# A helical minibinder against PTS sugar transporter subunit IIA

## The starting design

We begin with a 68-residue minibinder that lay with its second and third helices against the target, PTS sugar transporter subunit IIA from Eubacterium.

The target sequence: MNGIVVVGHNHFAEGVVSAGEMILGPQEHVKYVCLTEGVDAFSKQLNETLDEAFGKYDSVVVLADAKGGTPFNQSLRYKLENAKDNMYIVAGVNLPLLMELALRLGEDDIEKVLADVIATGQSSIELESVEDDDDDDDDIV

The starting binder sequence: SPGYLTEEEKELVEELFEEVEELIENNDIKEEIIEVFEAIKEFYERNGTLSIEDLEDFVELVEDVAAQ

In silico complex, binder last:
Amino acid sequence: MNGIVVVGHNHFAEGVVSAGEMILGPQEHVKYVCLTEGVDAFSKQLNETLDEAFGKYDSVVVLADAKGGTPFNQSLRYKLENAKDNMYIVAGVNLPLLMELALRLGEDDIEKVLADVIATGQSSIELESVEDDDDDDDDIV
Amino acid sequence: SPGYLTEEEKELVEELFEEVEELIENNDIKEEIIEVFEAIKEFYERNGTLSIEDLEDFVELVEDVAAQ
Repeated sequence: MNGIVVVGHNHFAEGVVSAGEMILGPQEHVKYVCLTEGVDAFSKQLNETLDEAFGKYDSVVVLADAKGGTPFNQSLRYKLENAKDNMYIVAGVNLPLLMELALRLGEDDIEKVLADVIATGQSSIELESVEDDDDDDDDIV
Repeated sequence: SPGYLTEEEKELVEELFEEVEELIENNDIKEEIIEVFEAIKEFYERNGTLSIEDLEDFVELVEDVAAQ
């Protein structure tokens, strides 16, 4: 069984988790840490949250708002300093990515699950178009 | 509050980037760490700012890894 920790600037992580819970109901395997009061406070809360998660779960997936931002970097620091080979870090989280991962935490092949949910998150970003319904049948043989 | 950096702070960021680049050039640093460094530089270039405290922590991480 796997756990999720969402991390981000300001209230981003809280907001994404709150949106997910509105749609899916309470998610006990999902926690969050917000960067609101500086790097030291964030790192302390992150370390405590990750330590607790690794006490409960076989692996932990961190979902960060932006690659190269403080929440992402501090998560990588934790992984390296604590030699957590069972820690996975994904940047660029959105609501569809979080929700699909939350529904698939019990699956055995976490790397395949992560590849799938990343693809879902990426494909969920679309410009609205009313013409999508016609494209499949315009191949006139 | 605004996220802009003073001229002194920009100089510090550039010095810290050069320090990491030197560490990477002179040591056998894992590709994963190099990729994060490139992401930090891109974040700075796109946003015109970053957390200097976070960058200093990253430099410490690279120094620790370089020392084995």

All the structures and binding outcomes here were predicted by computation, with no experimental measurement behind them.

Helix 2 of the binder supplied mostly nonpolar contacts. Its E32, I33 and V36 rested on a hydrophobic patch formed by the target's F72, L76 and L80. Farther along, A39, I40 and F43 covered the target's K67, G68 and G69 loop, with I40 also reaching N73.

Helix 3 was more polar. The binder's D54 hydrogen bonded to the target's T70, N73 and Q74. The binder's D57 bonded to Q74 too and, like E60, formed a salt bridge with the target's R77. At either end of this group, the binder's E53 lay against the target's V39, and its L61 against L80.

A script chose the edits, and each trial was compared with the baseline, meaning the best design up to that point. Edits always refer to binder residues.

## Trial 1: I33D/E53Y

The I33D/E53Y variant was predicted to leave this binder less able to bind the target, and it could not be placed with confidence. I33 had rested on the target's L80, while E53 had lain against V39, near the like charge of D40.

Aspartate is costly to bury against a leucine because it must shed water without gaining a polar partner. That may have outweighed any relief from removing the charge at 53, although the bulky tyrosine could equally have been at fault. The starting design stayed.

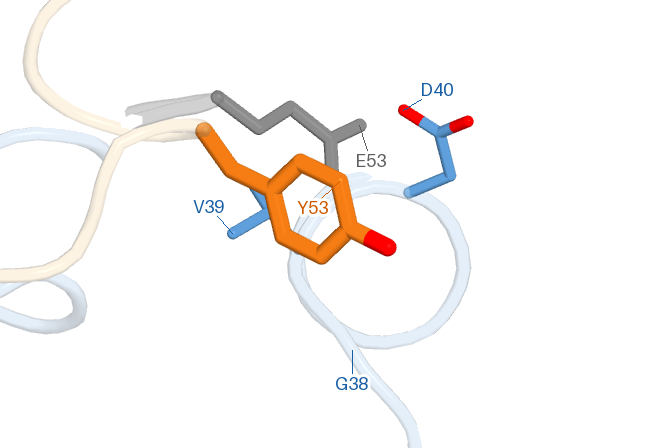
E53Y laid onto the earlier pose beside the target's G38, V39 and D40, with the old side chain gray, the new one orange and target residues blue. Throughout, dashed lines are the polar contacts of just the one model drawn; the text goes by what most predictions agree on, which may be fewer bonds.

## Trial 2: I40L/F43Y

The predicted effect of I40L/F43Y on binding was negative, and no reliable pose emerged. I40 had contacted the target's G68 and N73, and F43 had covered G68 and G69.

These look like gentle substitutions: one moves a branch point and the other adds a hydroxyl. But glycines expose their backbone, so a partner packs very close and may have little room to change shape. Either edit could have spoiled that fit, and neither was kept.

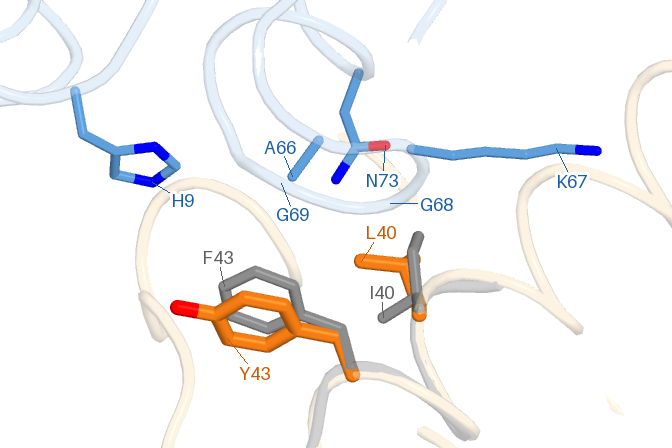
I40L/F43Y laid onto the earlier pose, near the target's K67, G68, G69 and N73.

## Trial 3: D54M/L61Y

Here D54M/L61Y lowered predicted binding and left the binder's placement uncertain. D54 had been hydrogen bonded to the target's T70, N73 and Q74, and methionine cannot reproduce a carboxylate's bonds. Meanwhile, tyrosine put a large ring where L61 had met the target's L80. A polar contact and a nonpolar one changed together, so we cannot divide the blame. The baseline was unchanged.

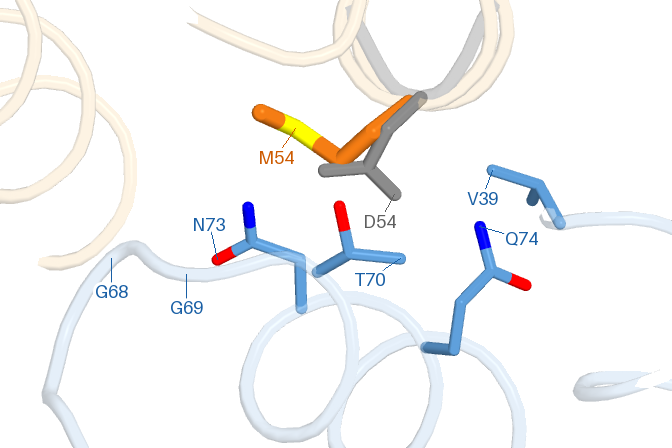
D54M laid onto the earlier pose, among the target's G69, T70, N73 and Q74.

## Trial 4: L61V

In comparison to the baseline, the binder carrying L61V showed a predicted loss of affinity, with no dependable pose. Valine is still hydrophobic, but it is shorter than leucine and less comfortable in a helix. It may have failed to reach the target's L80, which leucine had touched. Being nonpolar was apparently not enough at this position, and L61 stayed.

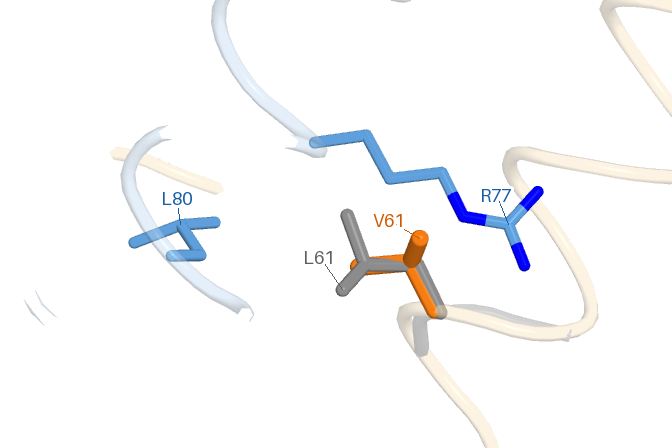
L61V laid onto the earlier pose, opposite the target's R77 and L80.

## Trial 5: E53K/D54Y

In the presence of E53K/D54Y, modelled binding appeared diminished, and the complex had no convincing arrangement. On charge alone, lysine at 53 should have suited the target's nearby D40 better than glutamate did. However, tyrosine at 54 replaced a compact hydrogen bond acceptor with a ring beside the target's T70, N73 and Q74. Any benefit from the lysine could have been hidden by that disruption. Both edits were dropped.

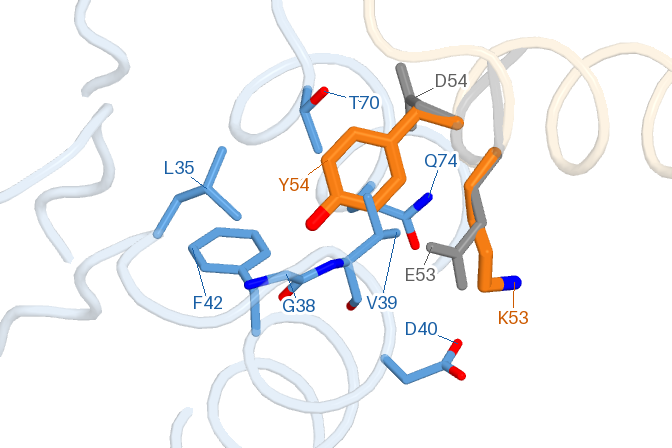
E53K/D54Y laid onto the earlier pose, near the target's V39, D40, T70 and Q74.

## Trial 6: L61K

In the L61K variant, predicted recognition of the target was poorer than in the baseline, again without a trustworthy pose. Lysine has the length that valine lacked, but it brought a positive charge to a spot facing the target's L80 and close to R77. Length alone did not seem to substitute for leucine's branched, nonpolar tip. The starting design remained the baseline.

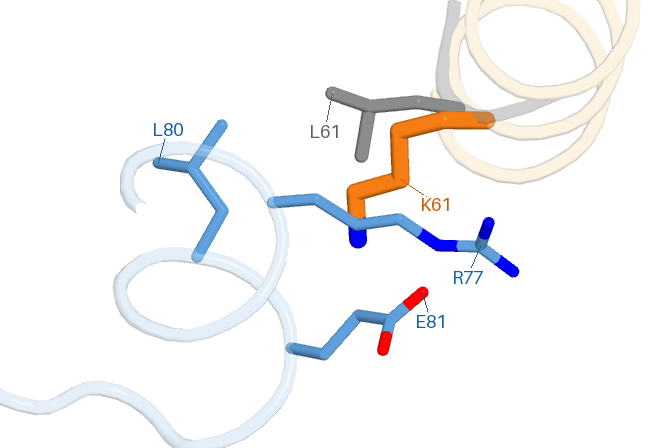
L61K beside the target's R77, L80 and E81.

## Trial 7: A39G/F58Y

The A39G/F58Y variant was predicted to leave this binder much better able to bind the target. Glycine gave up alanine's contact with the target's K67, while Y58 settled against the target's N73, where F58 had made no lasting contact.

The whole pose shifted as well. The binder's D54 gained a hydrogen bond to the target's H9 and packed against H9 and G69. In exchange, V36 left the target's L76, I40 left N73 and F43 left G68. One reading is that the pair let the helices tilt and seat D54 more favorably, though neither edit can be credited alone. This became the baseline.

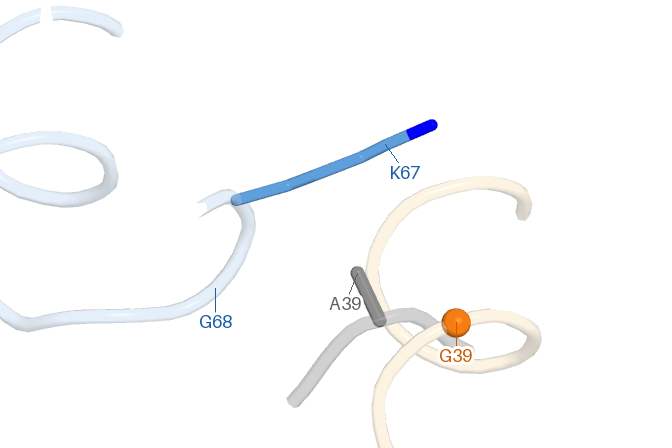
A39G beside the target's K67 and G68.

## Trial 8: D54M

The predicted effect of D54M, made alone on the new baseline, was strongly negative, and no credible pose remained. D54 had been nestled against the target's H9 and G69, hydrogen bonding to H9 and T70, including the T70 backbone.

This time the loss belonged to a single residue. A short carboxylate suits a site lined with hydrogen bond donors, whereas methionine would crowd those groups without satisfying them. The same reasoning would fit the earlier tyrosine at this position. D54 was retained.

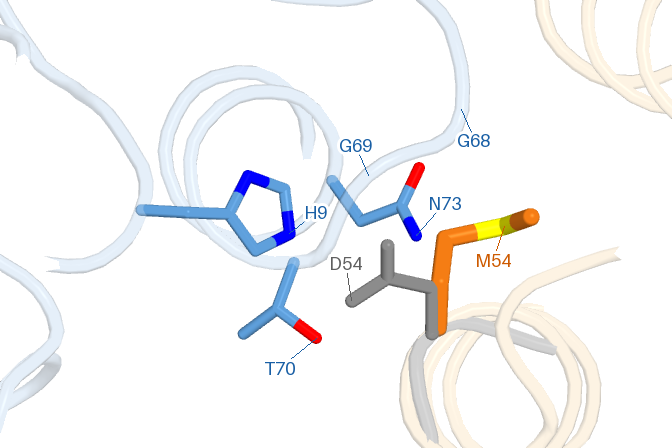
D54M laid onto the earlier pose, near the target's H9, G69 and T70.

## Trial 9: Y58W/E60Q

Here Y58W/E60Q lowered predicted binding. Tryptophan kept the contact with the target's N73 and extended to R77, while Q60 lost the faint contact that E60 had made with R77.

The pose moved again. Some starting contacts returned, with the binder's V36 on L76, I40 on N73 and F43 on G68. But I33 came off the target's L80, I40 came off G68, and D54 lost its bond to H9. The larger ring may have levered the binder out of its better seat, although the lost charge could also have mattered. The edits were discarded.

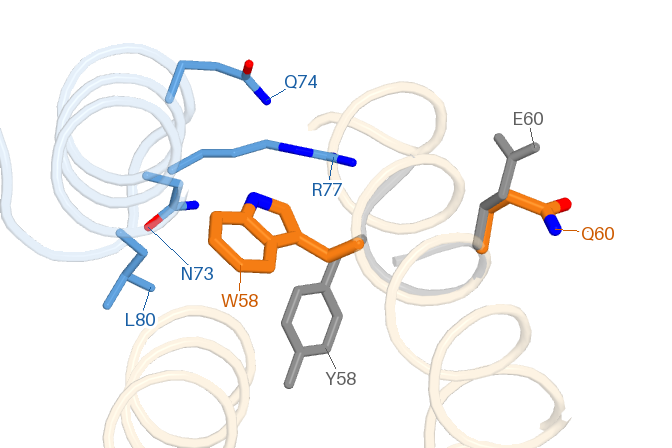
Y58W/E60Q near the target's N73, Q74 and R77, with the old binder laid onto the new pose.

## Trial 10: E32D/D64N

In comparison to the baseline, the binder carrying E32D/D64N showed a large predicted loss of affinity and could not be positioned reliably. E32 had only grazed the target's L80, but D64 had formed a salt bridge with R77. Asparagine keeps roughly the shape of aspartate while removing its charge, so the broken bridge is the likelier explanation. Shortening residue 32 may have contributed, and neither edit went forward.

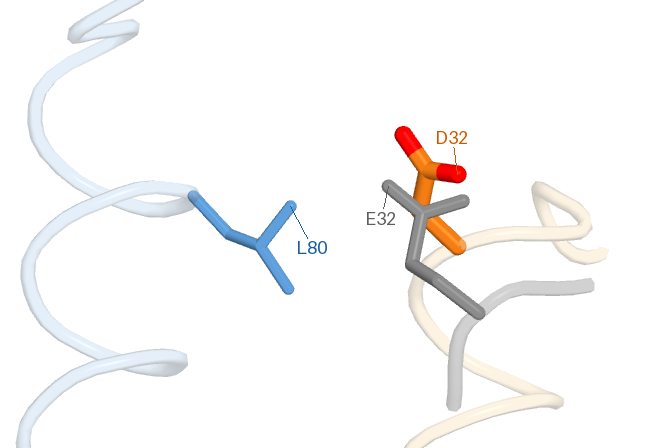
E32D beside the target's L80.

## Trial 11: E53R/D64S

In the presence of E53R/D64S, modelled binding appeared greatly diminished, with no well-defined pose. E53 had just brushed the target's T70, and serine at 64 again removed the charge paired with the target's R77. Two different neutral replacements for D64 had now accompanied large losses. That pointed to the salt bridge, though each came with a second edit, here a long, positive arginine. The baseline held.

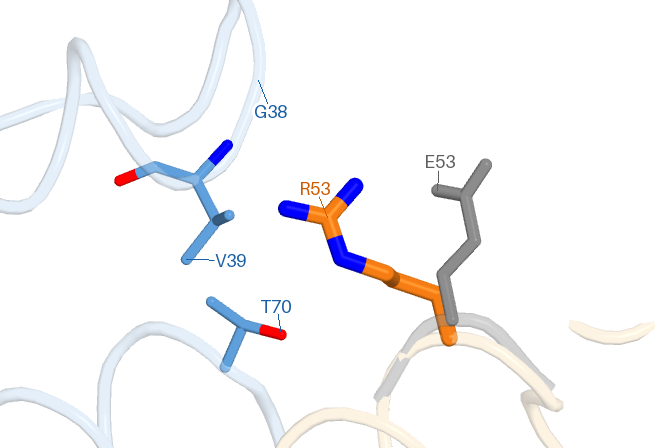
E53R laid onto the earlier pose, near the target's G38, V39 and T70.

## Trial 12: I33F

In the I33F variant, predicted recognition of the target was improved over the baseline. Isoleucine had reached only the target's L80, whereas phenylalanine spread across L76, R77 and L80. A broad ring plausibly suits this surface because it can cover both leucines and the hydrocarbon part of the arginine.

The binder's E32 also settled onto L76 and L80, and D57 onto V39. The gain came even though D54 lost its bond to the T70 backbone, D57 its bond to Q74, and Y58 its close packing on N73. I33F was carried forward.

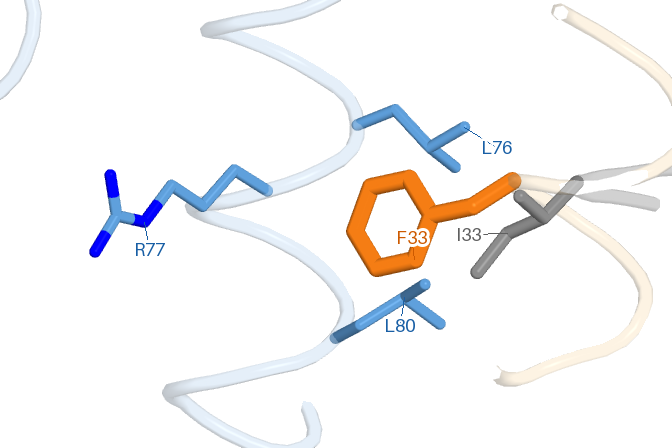
I33F against the target's L76, R77 and L80.

## Trial 13: G39S/Y58F

The G39S/Y58F variant was predicted to leave this binder better able to bind the target. Serine touched the target's K67, which glycine had not, and phenylalanine packed against N73, which tyrosine had by then only skimmed.

Notice that this revisited both positions from trial 7, even restoring the original F58. Neither glycine nor the tyrosine hydroxyl was therefore needed once F33 was present. A small side chain at 39 and a plain ring at 58 may simply have fitted the updated interface better. The pair entered the baseline together.

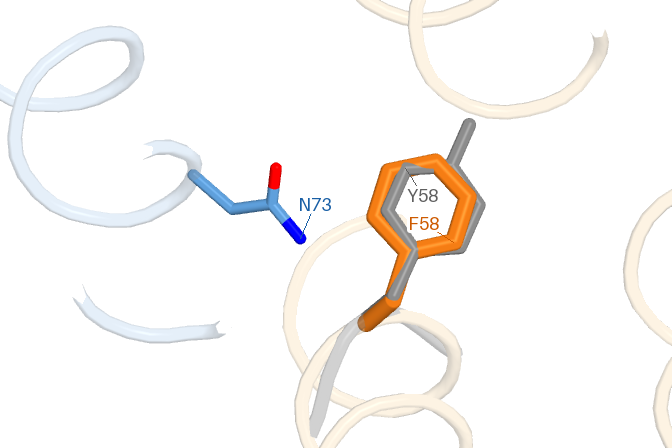
Y58F beside the target's N73.

## Trial 14: F33M/Q68K

The predicted effect of F33M/Q68K on binding was strongly negative. Methionine retained the contact with the target's L80 but gave up L76 and R77. At the binder's tail, lysine exchanged Q68's hydrogen bond with the target's E81 for a salt bridge, while approaching the positive R77.

Neither that bridge nor the easing of a like-charge contact between the binder's E60 and the target's D40 rescued the design. Reduced coverage at 33 would agree with trial 12, but repulsion at 68 may have added to the loss. Both edits were set aside.

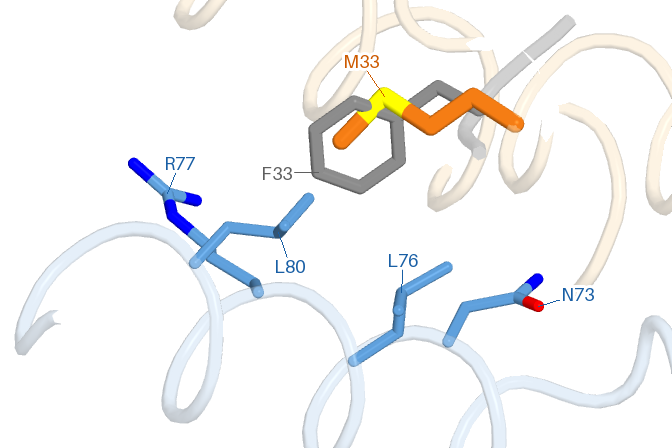
F33M near the target's L76, R77 and L80.

## Trial 15: V65D

Here V65D kept predicted binding roughly steady. Valine had lightly touched the target's R77 and E81, and aspartate made no persistent contact. Elsewhere, the binder's D54 gained packing on T70, while V36 left F72, F58 left N73 and Q68 lost its bond to E81. The contacts do not readily explain the tie, but position 65 seemed peripheral. V65 stayed.

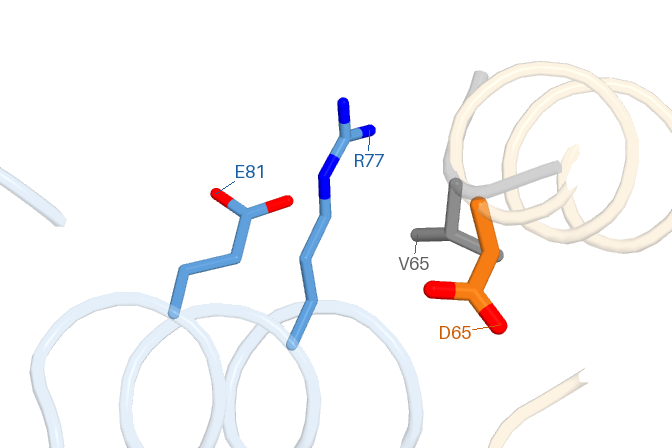
V65D near the target's R77 and E81.

## Trial 16: L61F

In comparison to the baseline, the binder carrying L61F showed a large predicted loss of affinity. Leucine had by now come to lie against the target's N73 and R77, and phenylalanine kept only R77. The binder's K30 also lost L80, F33 lost R77 and F58 lost N73.

The ring probably crowded its neighbors away from the target. Taken with valine and lysine, this suggested that position 61 needed leucine's particular size and shape as well as its nonpolar character. L61 was kept.

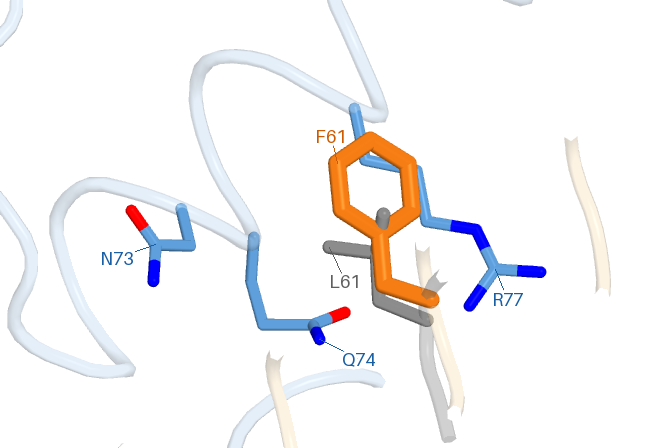
L61F beside the target's N73, Q74 and R77.

## Trial 17: E53D/E56K

In the presence of E53D/E56K, modelled binding appeared essentially unaffected. Aspartate at 53 grazed the target's T70 just as glutamate had, and neither residue at 56 engaged the target. A conservative edit at the rim and a charge reversal away from the interface presumably had little to disturb. The baseline did not change.

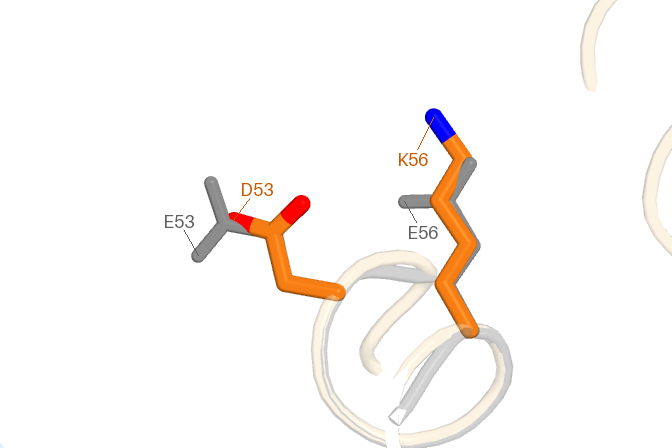
E53D/E56K, with no target residue close enough to be drawn.

## The resulting design

The best design overall came from trial 13. It had a confidently modelled interface and was predicted to bind far better than the start, although its net edits were only I33F/A39S.

Its sequence: SPGYLTEEEKELVEELFEEVEELIENNDIKEEFIEVFESIKEFYERNGTLSIEDLEDFVELVEDVAAQ

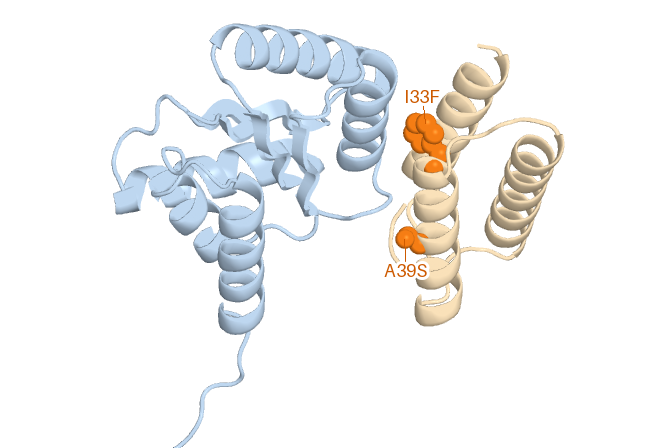
The whole final complex, with the target pale blue, the binder pale orange and the side chains that differ from the start as orange spheres.

## What this target wants from a binder

The predictions favored a broad aromatic side chain at binder position 33, covering the target's L76, R77 and L80, and leucine at 61, against N73 and R77. They favored aspartate at 54, hydrogen bonded to the target's H9 and T70. Less certainly, because it was never edited alone, they favored an acid at 64 to pair with R77.

Around those positions, the best model had a small residue at 39 beside the target's K67, isoleucine at 40 on G68 and phenylalanine at 58 on N73. The binder's E35 paired with K67, and D57 bonded to T70. Positions 56 and 65 looked tolerant, as did an exchange of acids at 53.

The predictions argued against bulky replacements for D54 and against shortening, charging or enlarging L61. On the evidence of paired edits, they also discouraged neutralizing D64, putting aspartate or methionine at 33, and using tryptophan at 58. An aromatic ring was favored where the target offered a broad nonpolar surface, and the snugly fitted positions were best left as they were.